# Mutating a minibinder against a YlbF family regulator

The target is a YlbF family regulator from Eubacteriales.

Target sequence: MGTEEKDKGTFSELTEILDKTKDLTVLLKETESYRNYCQSLEKLKARPELYKELNGFRRKNLELQVQDDAADYDDKTEELQKQYKNILMESVVMDFLSSEQAVCRMLREVYDVLYGAIDLDISYMEEE

Starting binder sequence: EEERRRRLVLFLILLLQTMARERGSERLREEAEIFERGFFAAVRRGTVNYDFFFRLFLAIASQ

In silico complex, binder last:
């Protein structure tokens, strides 16, 4: 509740929701998945040139994923992976990417519950 | 499963748009636009990497 002096209707409701969410974050940080991610990230950063090269790969991959270029996508993705093959095969990199995926999967499951419960109407965002 | 994952990403687009408006952040607005346009580009290609877009969302939202 912090140092707030008085409740207001909608503010009081949100404060309780955020308190419960803080409890959730404590649980998330206590998971083995999160500890593995933190540990693997630390090991990766202890190799700063490798970390820099992996970030370069990930930035280029981001650019490919968000471009509207249907003709070359599969070929360009494969070529990018070949260019970075040596660093992508390093155990430090493989462990980091695997642990990041595990944390993101855990978070996706949390978001699935939230979205499923609230059921906002997003029909206008879907294409035929 | 595919439909559920797609609907989650559409929800995330809405969430990013809301965050950008509430914060008045030009950076977040630009990132939200890239996220949305990137997702629909992937849909048009017929190959959507849903795990990638969720990771991208987390990176944008954690700013």
């Amino acid at each position: 509740m912090g140092t707030e002096e008085k409740d207001k209707g909608t503010f009081s409701e949100l404060t309780e929701i955020l308190d419960k969410t803080k409890d959730l974050t404590v649980l998330l940080k206590e998971t083995e998945s999160y500890r593995n991610y933190c540990q693997s990230l630390e090991k990766l950063k202890a190799r700063p040139e490798l970390y820099k090269e992996l970030n370069g790969f990930r930035r280029k991959n981001l650019e490919l994923q968000v471009q509207d270029d249907a003709a070359d996508y599969d070929d360009k993705t494969e070529e990018l992976q070949k260019q970075y093959k040596n660093i992508l095969m390093e155990s430090v990199v493989m462990d980091f990417l695997s642990s990041e995926q595990a944390v993101c999967r855990m978070l996706r499951e949390v978001y699935d519950v939230l979205y499923g419960a609230i059921d906002l109407d997003i029909s206008y965002m879907e294409e035929e | 499963e595919e439909e559920r994952r797609r609907r989650l990403v559409l929800f995330l687009i809405l969430l990013l748009q809301t965050m950008a408006r509430e914060r008045g952040s030009e950076r977040l607005r630009e990132e939200a636009e890239i996220f949305e346009r990137g997702f629909f580009a992937a849909v048009r290609r017929g190959t959507v990497n849903y795990d990638f877009f969720f990771r991208l969302f987390l990176a944008i939202a954690s700013q």

All structures and binding effects here come from computational prediction, and none is an experimental finding.

## Step 1: p.Leu14Ile

Q: The reference, meaning the best design so far, is the starting binder. Its Leu14, in helix 1, grazes target Leu120, Tyr124 and Met125. Is predicted binding better after p.Leu14Ile, or not?

A: Not better; about the same. Ile14 rests against target Met125, and this marginal site seems to accept either hydrophobic isomer. The reference stays.

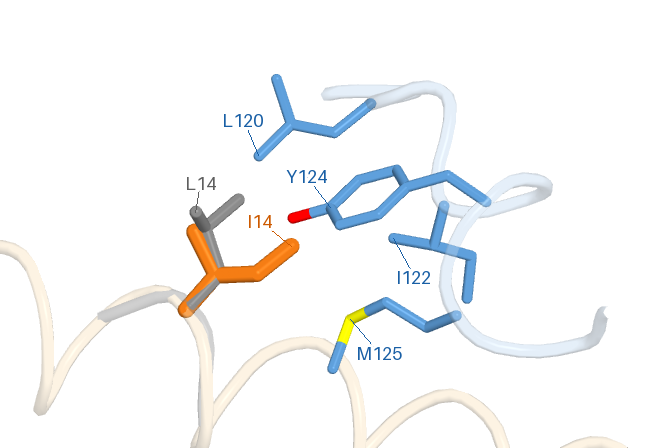
Binder p.Leu14Ile near target Leu120, Ile122, Tyr124 and Met125, with the old side chain gray, the new one orange and target residues blue. Only one of the repeated predictions is pictured each time, with dashes for its possible hydrogen bonds; only those that persist from model to model count as bonds in the text.

## Step 2: p.Arg7Met

Q: Binder Arg7, in helix 1, lies against target Tyr115 and Ile122 and forms a salt bridge with Glu126. Is p.Arg7Met a predicted gain, a loss or neutral for binding?

A: Neutral, so it is not kept. Met7 touches the same residues without the salt bridge, while binder Arg55 loses contact with target Glu100. The positive charge at position 7 appears dispensable.

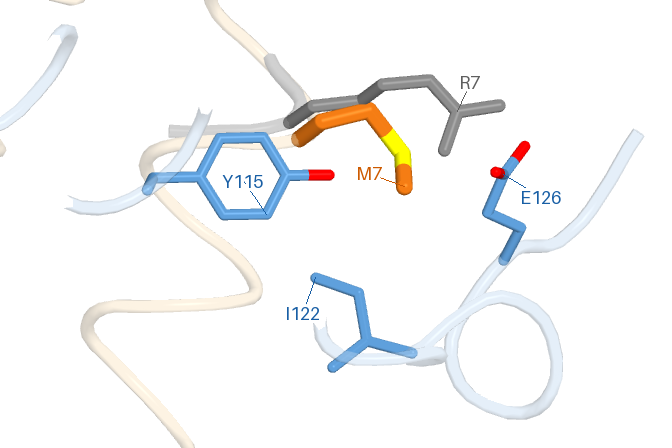
Binder p.Arg7Met with target Tyr115, Ile122 and Glu126.

## Step 3: p.Arg45Leu and p.Leu56Lys

Q: Binder Arg45, in helix 2, hydrogen-bonds to the backbone of target Gln65 and leans on Ala70 and Tyr73. Binder Leu56, in helix 3, meets target Leu62. Is predicted binding preserved, improved or reduced following p.Arg45Leu and p.Leu56Lys?

A: Reduced, and both are dropped. The variant cannot be placed reliably on the target. Leucine cannot make arginine's side-chain hydrogen bond, and lysine brings charge to a hydrophobic contact, so either could be responsible.

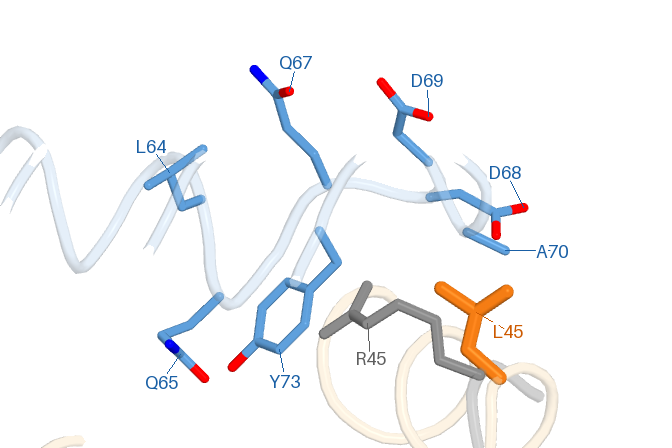
Binder p.Arg45Leu, laid onto the earlier design's pose, near target Gln65, Gln67, Asp68, Ala70 and Tyr73.

## Step 4: p.Leu12Pro

Q: Binder Leu12, in helix 1, sits against target Tyr111. What is the predicted binding consequence of p.Leu12Pro?

A: Reduced binding, with no dependable pose, so the reference stands. Proline lacks the backbone NH that a helix needs and probably distorts helix 1.

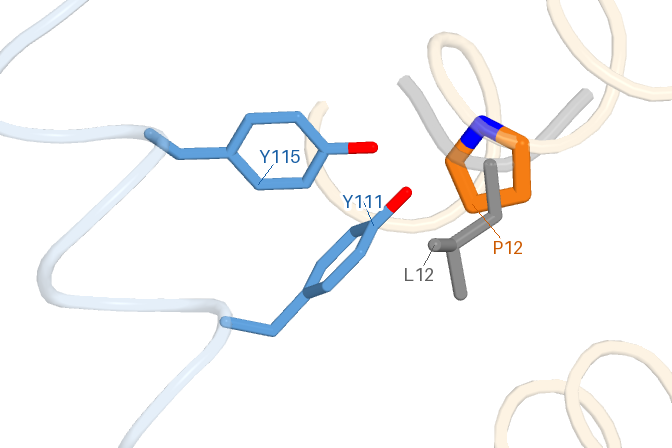
Binder p.Leu12Pro near target Tyr111 and Tyr115.

## Step 5: p.Leu10Ile and p.Phe57Leu

Q: Binder Leu10, in helix 1, contacts target Ile122, Met125 and Glu126, and binder Phe57, in helix 3, contacts target Tyr111. Would a variant with p.Leu10Ile and p.Phe57Leu be expected to bind more weakly than the reference, or more strongly?

A: More weakly, most likely, and neither is kept. Its position on the target is uncertain. Isoleucine's branching near the backbone may fit poorly, or the lost aromatic ring may matter; the pair cannot tell us which.

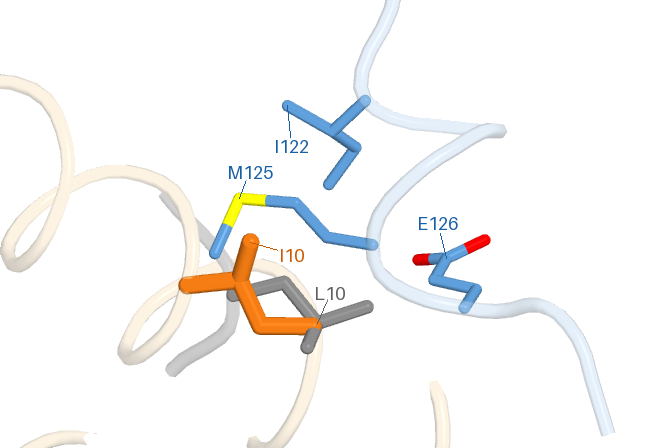
Binder p.Leu10Ile with target Ile122, Met125 and Glu126.

## Step 6: p.Phe53Trp and p.Leu56Tyr

Q: In binder helix 3, Phe53 brushes target Gln65 and Leu56 rests on target Leu62. Is modelled binding tighter or looser after p.Phe53Trp and p.Leu56Tyr?

A: Tighter, and this becomes the reference. Trp53 lightly touches target Gln65 and Val66, Tyr56 spans Leu62 and Val66, and binder Thr47 gains contact with target Tyr73. The larger rings plausibly cover this hydrophobic patch better, though neither can be credited alone. The gain comes despite binder Glu3 and Arg55 nearing like charges, target Glu126 and Arg58 respectively.

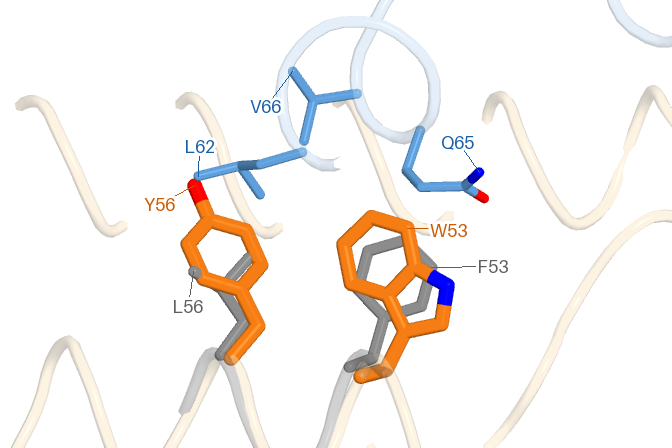
Binder p.Phe53Trp and p.Leu56Tyr with target Leu62, Gln65 and Val66.

## Step 7: p.Phe11Tyr

Q: Binder Phe11, in helix 1, nestles against target Tyr115 and Leu120. Is predicted binding better after p.Phe11Tyr, or not?

A: Not better; essentially unchanged, so Phe11 stays. Tyr11 keeps those contacts, reaches target Ile122 and hydrogen-bonds to the Leu120 backbone. Binder Asp51 gains contact with target Arg105, while binder Arg7 leaves target Tyr115. The new hydrogen bond may only repay the cost of taking a hydroxyl out of water.

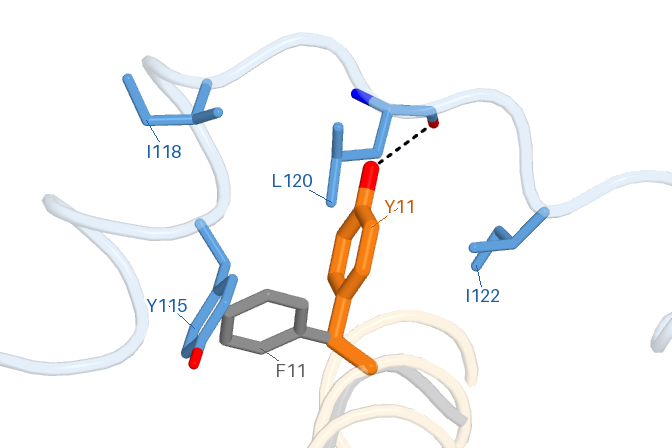
Binder p.Phe11Tyr with target Tyr115, Ile118, Leu120 and Ile122.

## Step 8: p.Phe52Leu and p.Tyr56Met

Q: In binder helix 3, Phe52 covers target Leu62 and Gln65, and Tyr56 covers Leu62 and Val66. Do p.Phe52Leu and p.Tyr56Met give a predicted gain, a loss or a neutral result?

A: A large loss, and both are discarded. No trustworthy pose emerges. Both replacements are hydrophobic, which suggests that the patch around target Leu62 needs the breadth or rigidity of at least one of these rings.

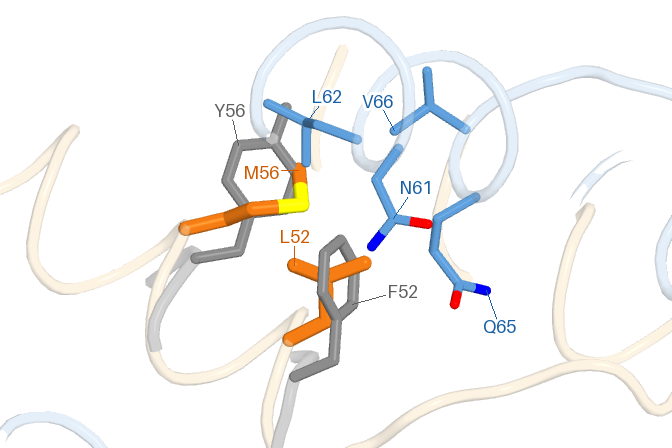
Binder p.Phe52Leu and p.Tyr56Met near target Asn61, Leu62, Gln65 and Val66.

## Step 9: p.Phe40Arg

Q: Binder Phe40, in helix 2, only skims target Met125. Is predicted binding preserved, improved or reduced following p.Phe40Arg?

A: Improved, giving a new reference. Arg40 hydrogen-bonds to the backbone of target Met125 and forms a salt bridge with Glu127. Binder Arg6 also pairs with target Glu126, while binder Thr47 leaves target Tyr73. A long, positive side chain probably suits the target's acidic tail better than a ring does.

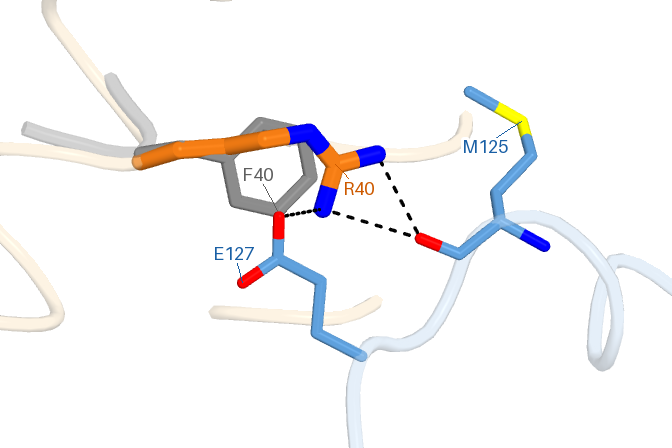
Binder p.Phe40Arg with target Met125 and Glu127.

## Step 10: p.Leu15Phe

Q: Binder Leu15, in helix 1, makes glancing contact with target Tyr111. What does p.Leu15Phe mean for predicted binding?

A: Reduced binding, so Leu15 stays. Phe15 finds no consistent partner on the target, although binder Arg7 gains a hydrogen bond to target Tyr115 and contact with Ile122. The contacts explain little; the bulkier ring may disturb the binder's own packing.

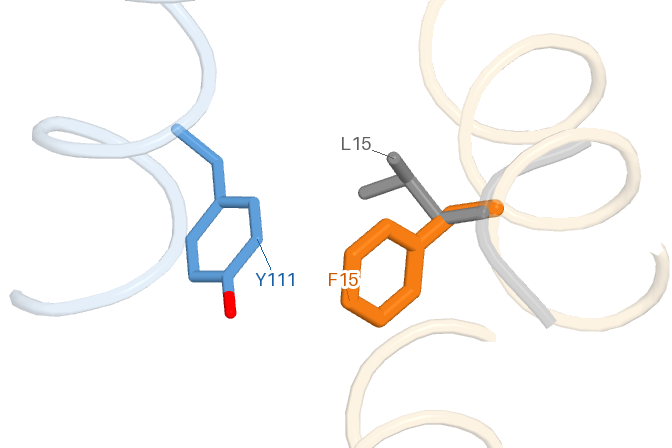
Binder p.Leu15Phe near target Tyr111.

## Step 11: p.Trp53Tyr and p.Tyr56Met

Q: In binder helix 3, Trp53 now lies against target Gln65 and Val66, and Tyr56 against Leu62 and Val66. Would p.Trp53Tyr with p.Tyr56Met be expected to weaken binding or strengthen it?

A: Weaken it greatly, most likely, and the reference holds. The prediction yields no convincing placement. Met56 also features in the large loss at step 8, which casts suspicion on removing the Tyr56 ring, but each time another mutation accompanies it.

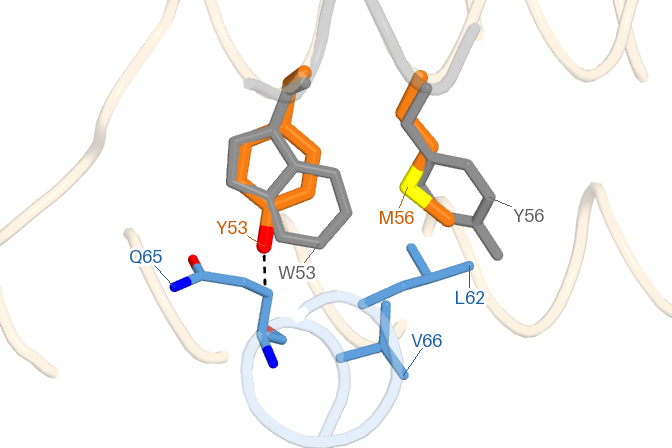
Binder p.Trp53Tyr and p.Tyr56Met near target Leu62, Gln65 and Val66.

## Step 12: p.Ile34Val

Q: Binder Ile34, in helix 2, touches target Val66. Is modelled binding tighter or looser after p.Ile34Val?

A: Neither, really, and the reference is unchanged. Val34 still reaches target Val66, so isoleucine's extra carbon seems to contribute little.

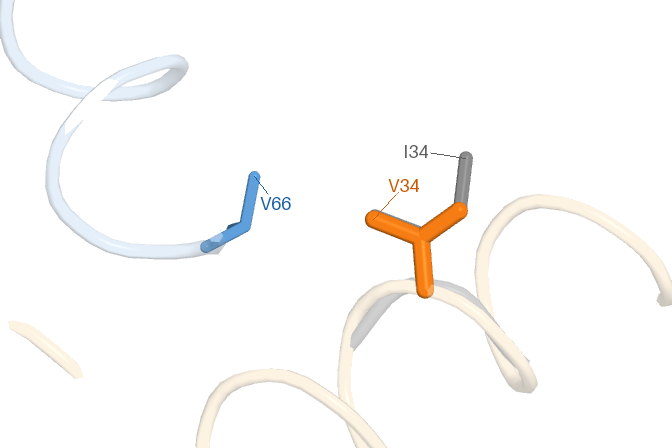
Binder p.Ile34Val with target Val66.

## Step 13: p.Ile13Trp and p.Leu15Lys

Q: In binder helix 1, Ile13 presses on target Met125 and Leu15 grazes target Tyr111. Is predicted binding better after p.Ile13Trp and p.Leu15Lys, or not?

A: Not. It is far worse, with no reliable pose, and both are dropped. Tryptophan may crowd the Met125 contact, lysine may put charge where leucine's hydrophobic surface is needed, or both.

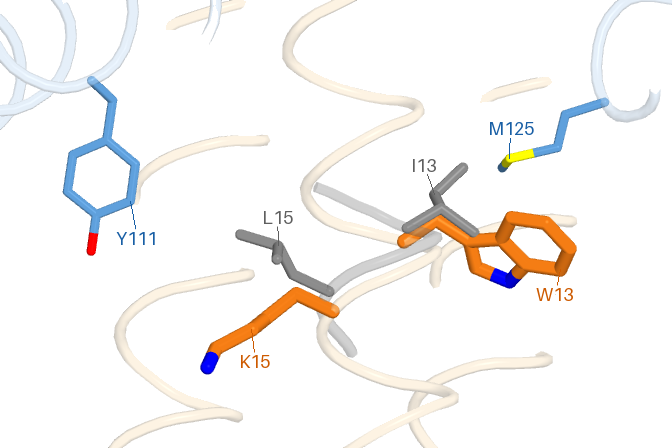
Binder p.Ile13Trp and p.Leu15Lys near target Tyr111 and Met125.

## Step 14: p.Ile34Val and p.Tyr50Ile

Q: Binder Ile34 touches target Val66, while binder Tyr50, in helix 3, has no consistent target contact. Are p.Ile34Val and p.Tyr50Ile together a predicted gain, a loss or neutral?

A: A gain, and both enter the reference. Val34 keeps its contact. Ile50 settles against target Arg108, with which binder Asp51 now forms a salt bridge. Binder Thr47 regains target Tyr73, while binder Arg6 and Trp53 give up target Glu126 and Gln65, respectively.

Since p.Ile34Val alone is neutral in step 12, p.Tyr50Ile is the likely source. Isoleucine may cushion the hydrocarbon stem of target Arg108 while leaving its charged tip available.

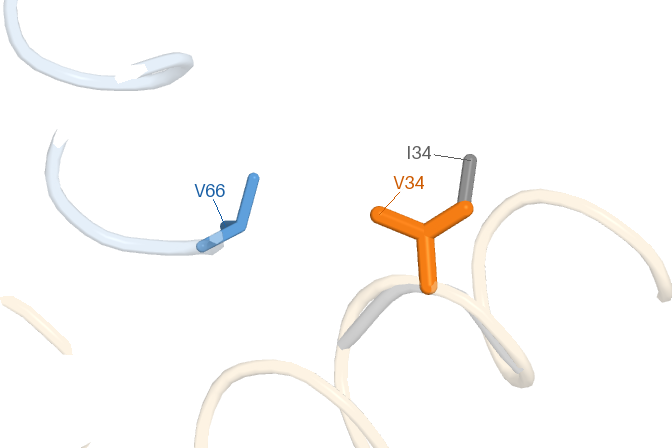
Binder p.Ile34Val beside target Val66.

## Step 15: p.Leu12Val and p.Met19Lys

Q: In binder helix 1, Leu12 contacts target Tyr111, and Met19 has no lasting target contact. Is predicted binding preserved, improved or reduced following p.Leu12Val and p.Met19Lys?

A: Improved, and both are carried forward. Val12 only brushes target Tyr111, and Lys19 has no steady partner either. Binder Arg4 gains a salt bridge with target Asp112, and binder Phe54 loses target Cys104. The mutated residues' own contacts do not explain the gain, which may reflect a small shift of helix 1.

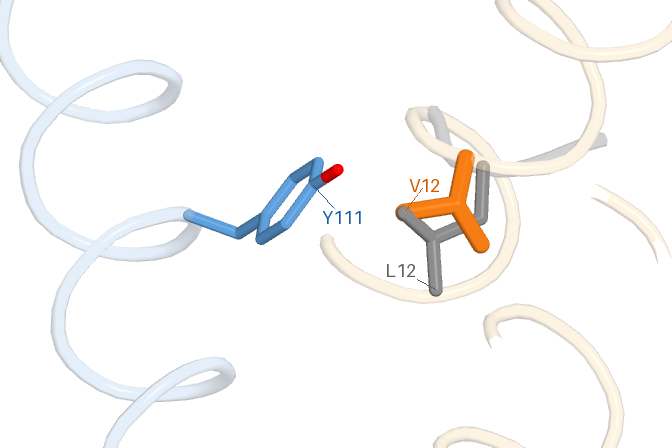
Binder p.Leu12Val near target Tyr111.

## Step 16: p.Phe54Tyr

Q: Binder Phe54, in helix 3, fits against target Leu107, Arg108 and Tyr111. What is the predicted binding consequence of p.Phe54Tyr?

A: Sharply reduced binding, so Phe54 stays. Tyr54 retains only target Arg108. Binder Leu15 also loses target Tyr111, and binder Glu3 moves away from target Glu126. This largely hydrophobic site probably has neither room nor a partner for the hydroxyl.

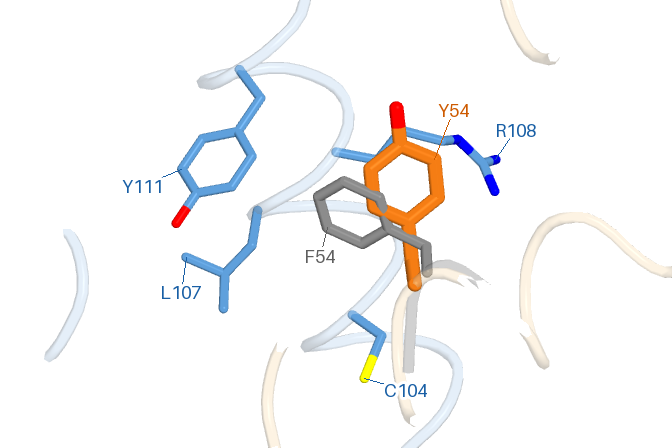
Binder p.Phe54Tyr with target Cys104, Leu107, Arg108 and Tyr111.

## Step 17: p.Arg7Glu

Q: Binder Arg7 now lies along target Tyr115 and Glu126, forming a salt bridge with the latter. Would the p.Arg7Glu variant be expected to bind more weakly than the reference, or more strongly?

A: Probably neither; they are roughly equal, and Arg7 stays. Glu7 sits near the like charge of target Glu126 but touches and hydrogen-bonds to Tyr115, which binder Arg4 also reaches. These contacts may compensate, but as in step 2, the salt bridge seems to matter little.

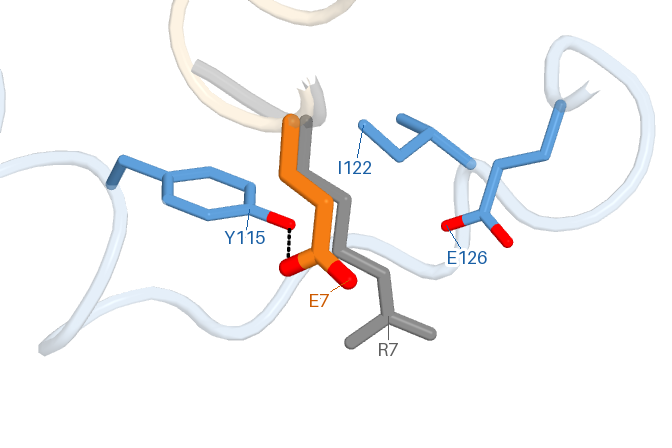
Binder p.Arg7Glu with target Tyr115, Ile122 and Glu126.

## Step 18: p.Ile50Ser and p.Asp51Glu

Q: In binder helix 3, Ile50 rests on target Arg108, and Asp51 hydrogen-bonds to target Gln101 and forms salt bridges with Arg105 and Arg108. Is modelled binding tighter or looser after p.Ile50Ser and p.Asp51Glu?

A: Looser, and neither is kept. Ser50 has no steady target contact, and Glu51 holds target Gln101 and Arg105 but not Arg108. Binder Arg4 loses its bridge to target Asp112, and binder Glu3 leaves target Glu126. Releasing Arg108 is a plausible cause, to which both mutations may contribute.

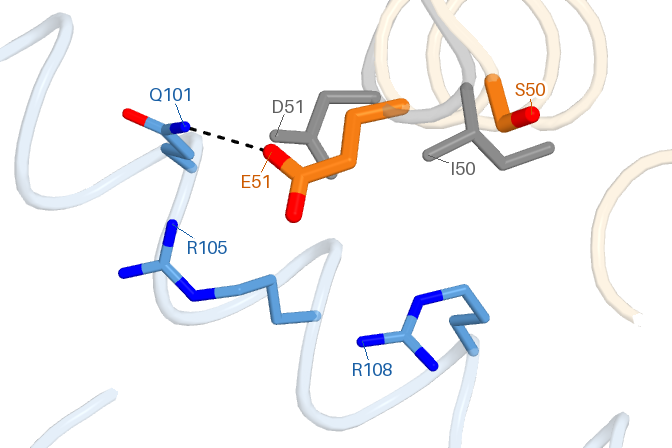
Binder p.Ile50Ser and p.Asp51Glu with target Gln101, Arg105 and Arg108.

## Step 19: p.Arg5Gln

Q: Binder Arg5, in helix 1, has no consistent target contact in the reference. Is predicted binding better after p.Arg5Gln, or not?

A: Better, yes, and it is kept. Gln5 has no steady partner either, so direct contacts offer no explanation. Arg5 lies near target Arg108 in the starting design, so removing its charge may ease repulsion.

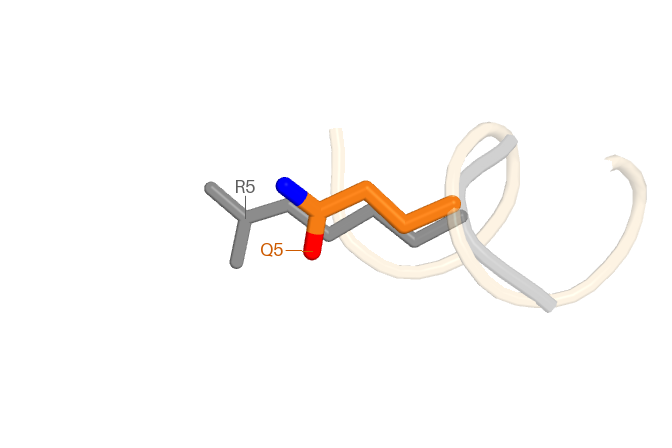
Binder p.Arg5Gln, with no target residue close enough to be drawn.

## The best design

The step 19 variant is the best overall, with a confidently modelled interface and far better predicted binding than the start. It carries p.Arg5Gln, p.Leu12Val, p.Met19Lys, p.Ile34Val, p.Phe40Arg, p.Tyr50Ile, p.Phe53Trp and p.Leu56Tyr.

Final binder sequence: EEERQRRLVLFVILLLQTKARERGSERLREEAEVFERGFRAAVRRGTVNIDFWFRYFLAIASQ

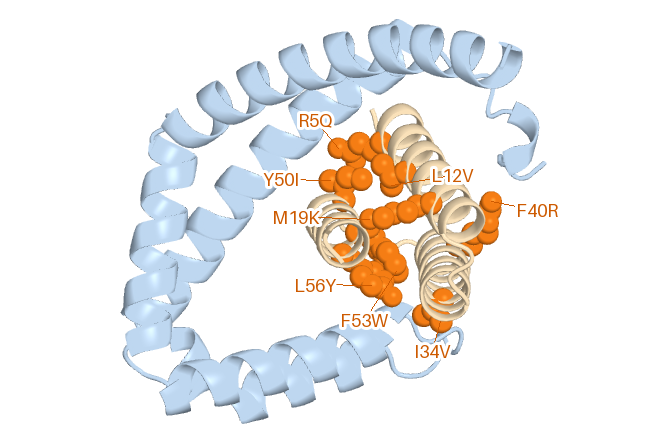
The final complex, with the target pale blue, the binder pale orange and side chains that differ from the start as orange spheres.

## What this target wants from a binder

The predictions favor an aromatic face on binder helix 3: Phe52, Trp53 and Tyr56 over target Leu62, Gln65 and Val66, and Phe54 and Phe57 against target Tyr111, with binder Leu58 covering target Cys104 and Leu107. Helix 1 adds hydrophobic contacts from Leu8, Leu10, Phe11, Ile13 and Leu15 along the target stretch from Arg108 to Glu126.

Around these, the predictions favor binder Arg40 at the target's acidic tail, Arg45 at the backbone of target Gln65 and Gln67, and Ile50 with Asp51 at target Arg108. Uncharged glutamine is preferred to arginine at binder position 5, while positions 7, 11, 14 and 34 tolerate the replacements tried.

The predictions disfavor a hydroxyl on the ring at binder position 54, proline at 12 and phenylalanine at 15. On evidence from paired mutations only, they also argue against shrinking the helix 3 aromatics, adding bulk at 13, or placing lysine at 15 or 56.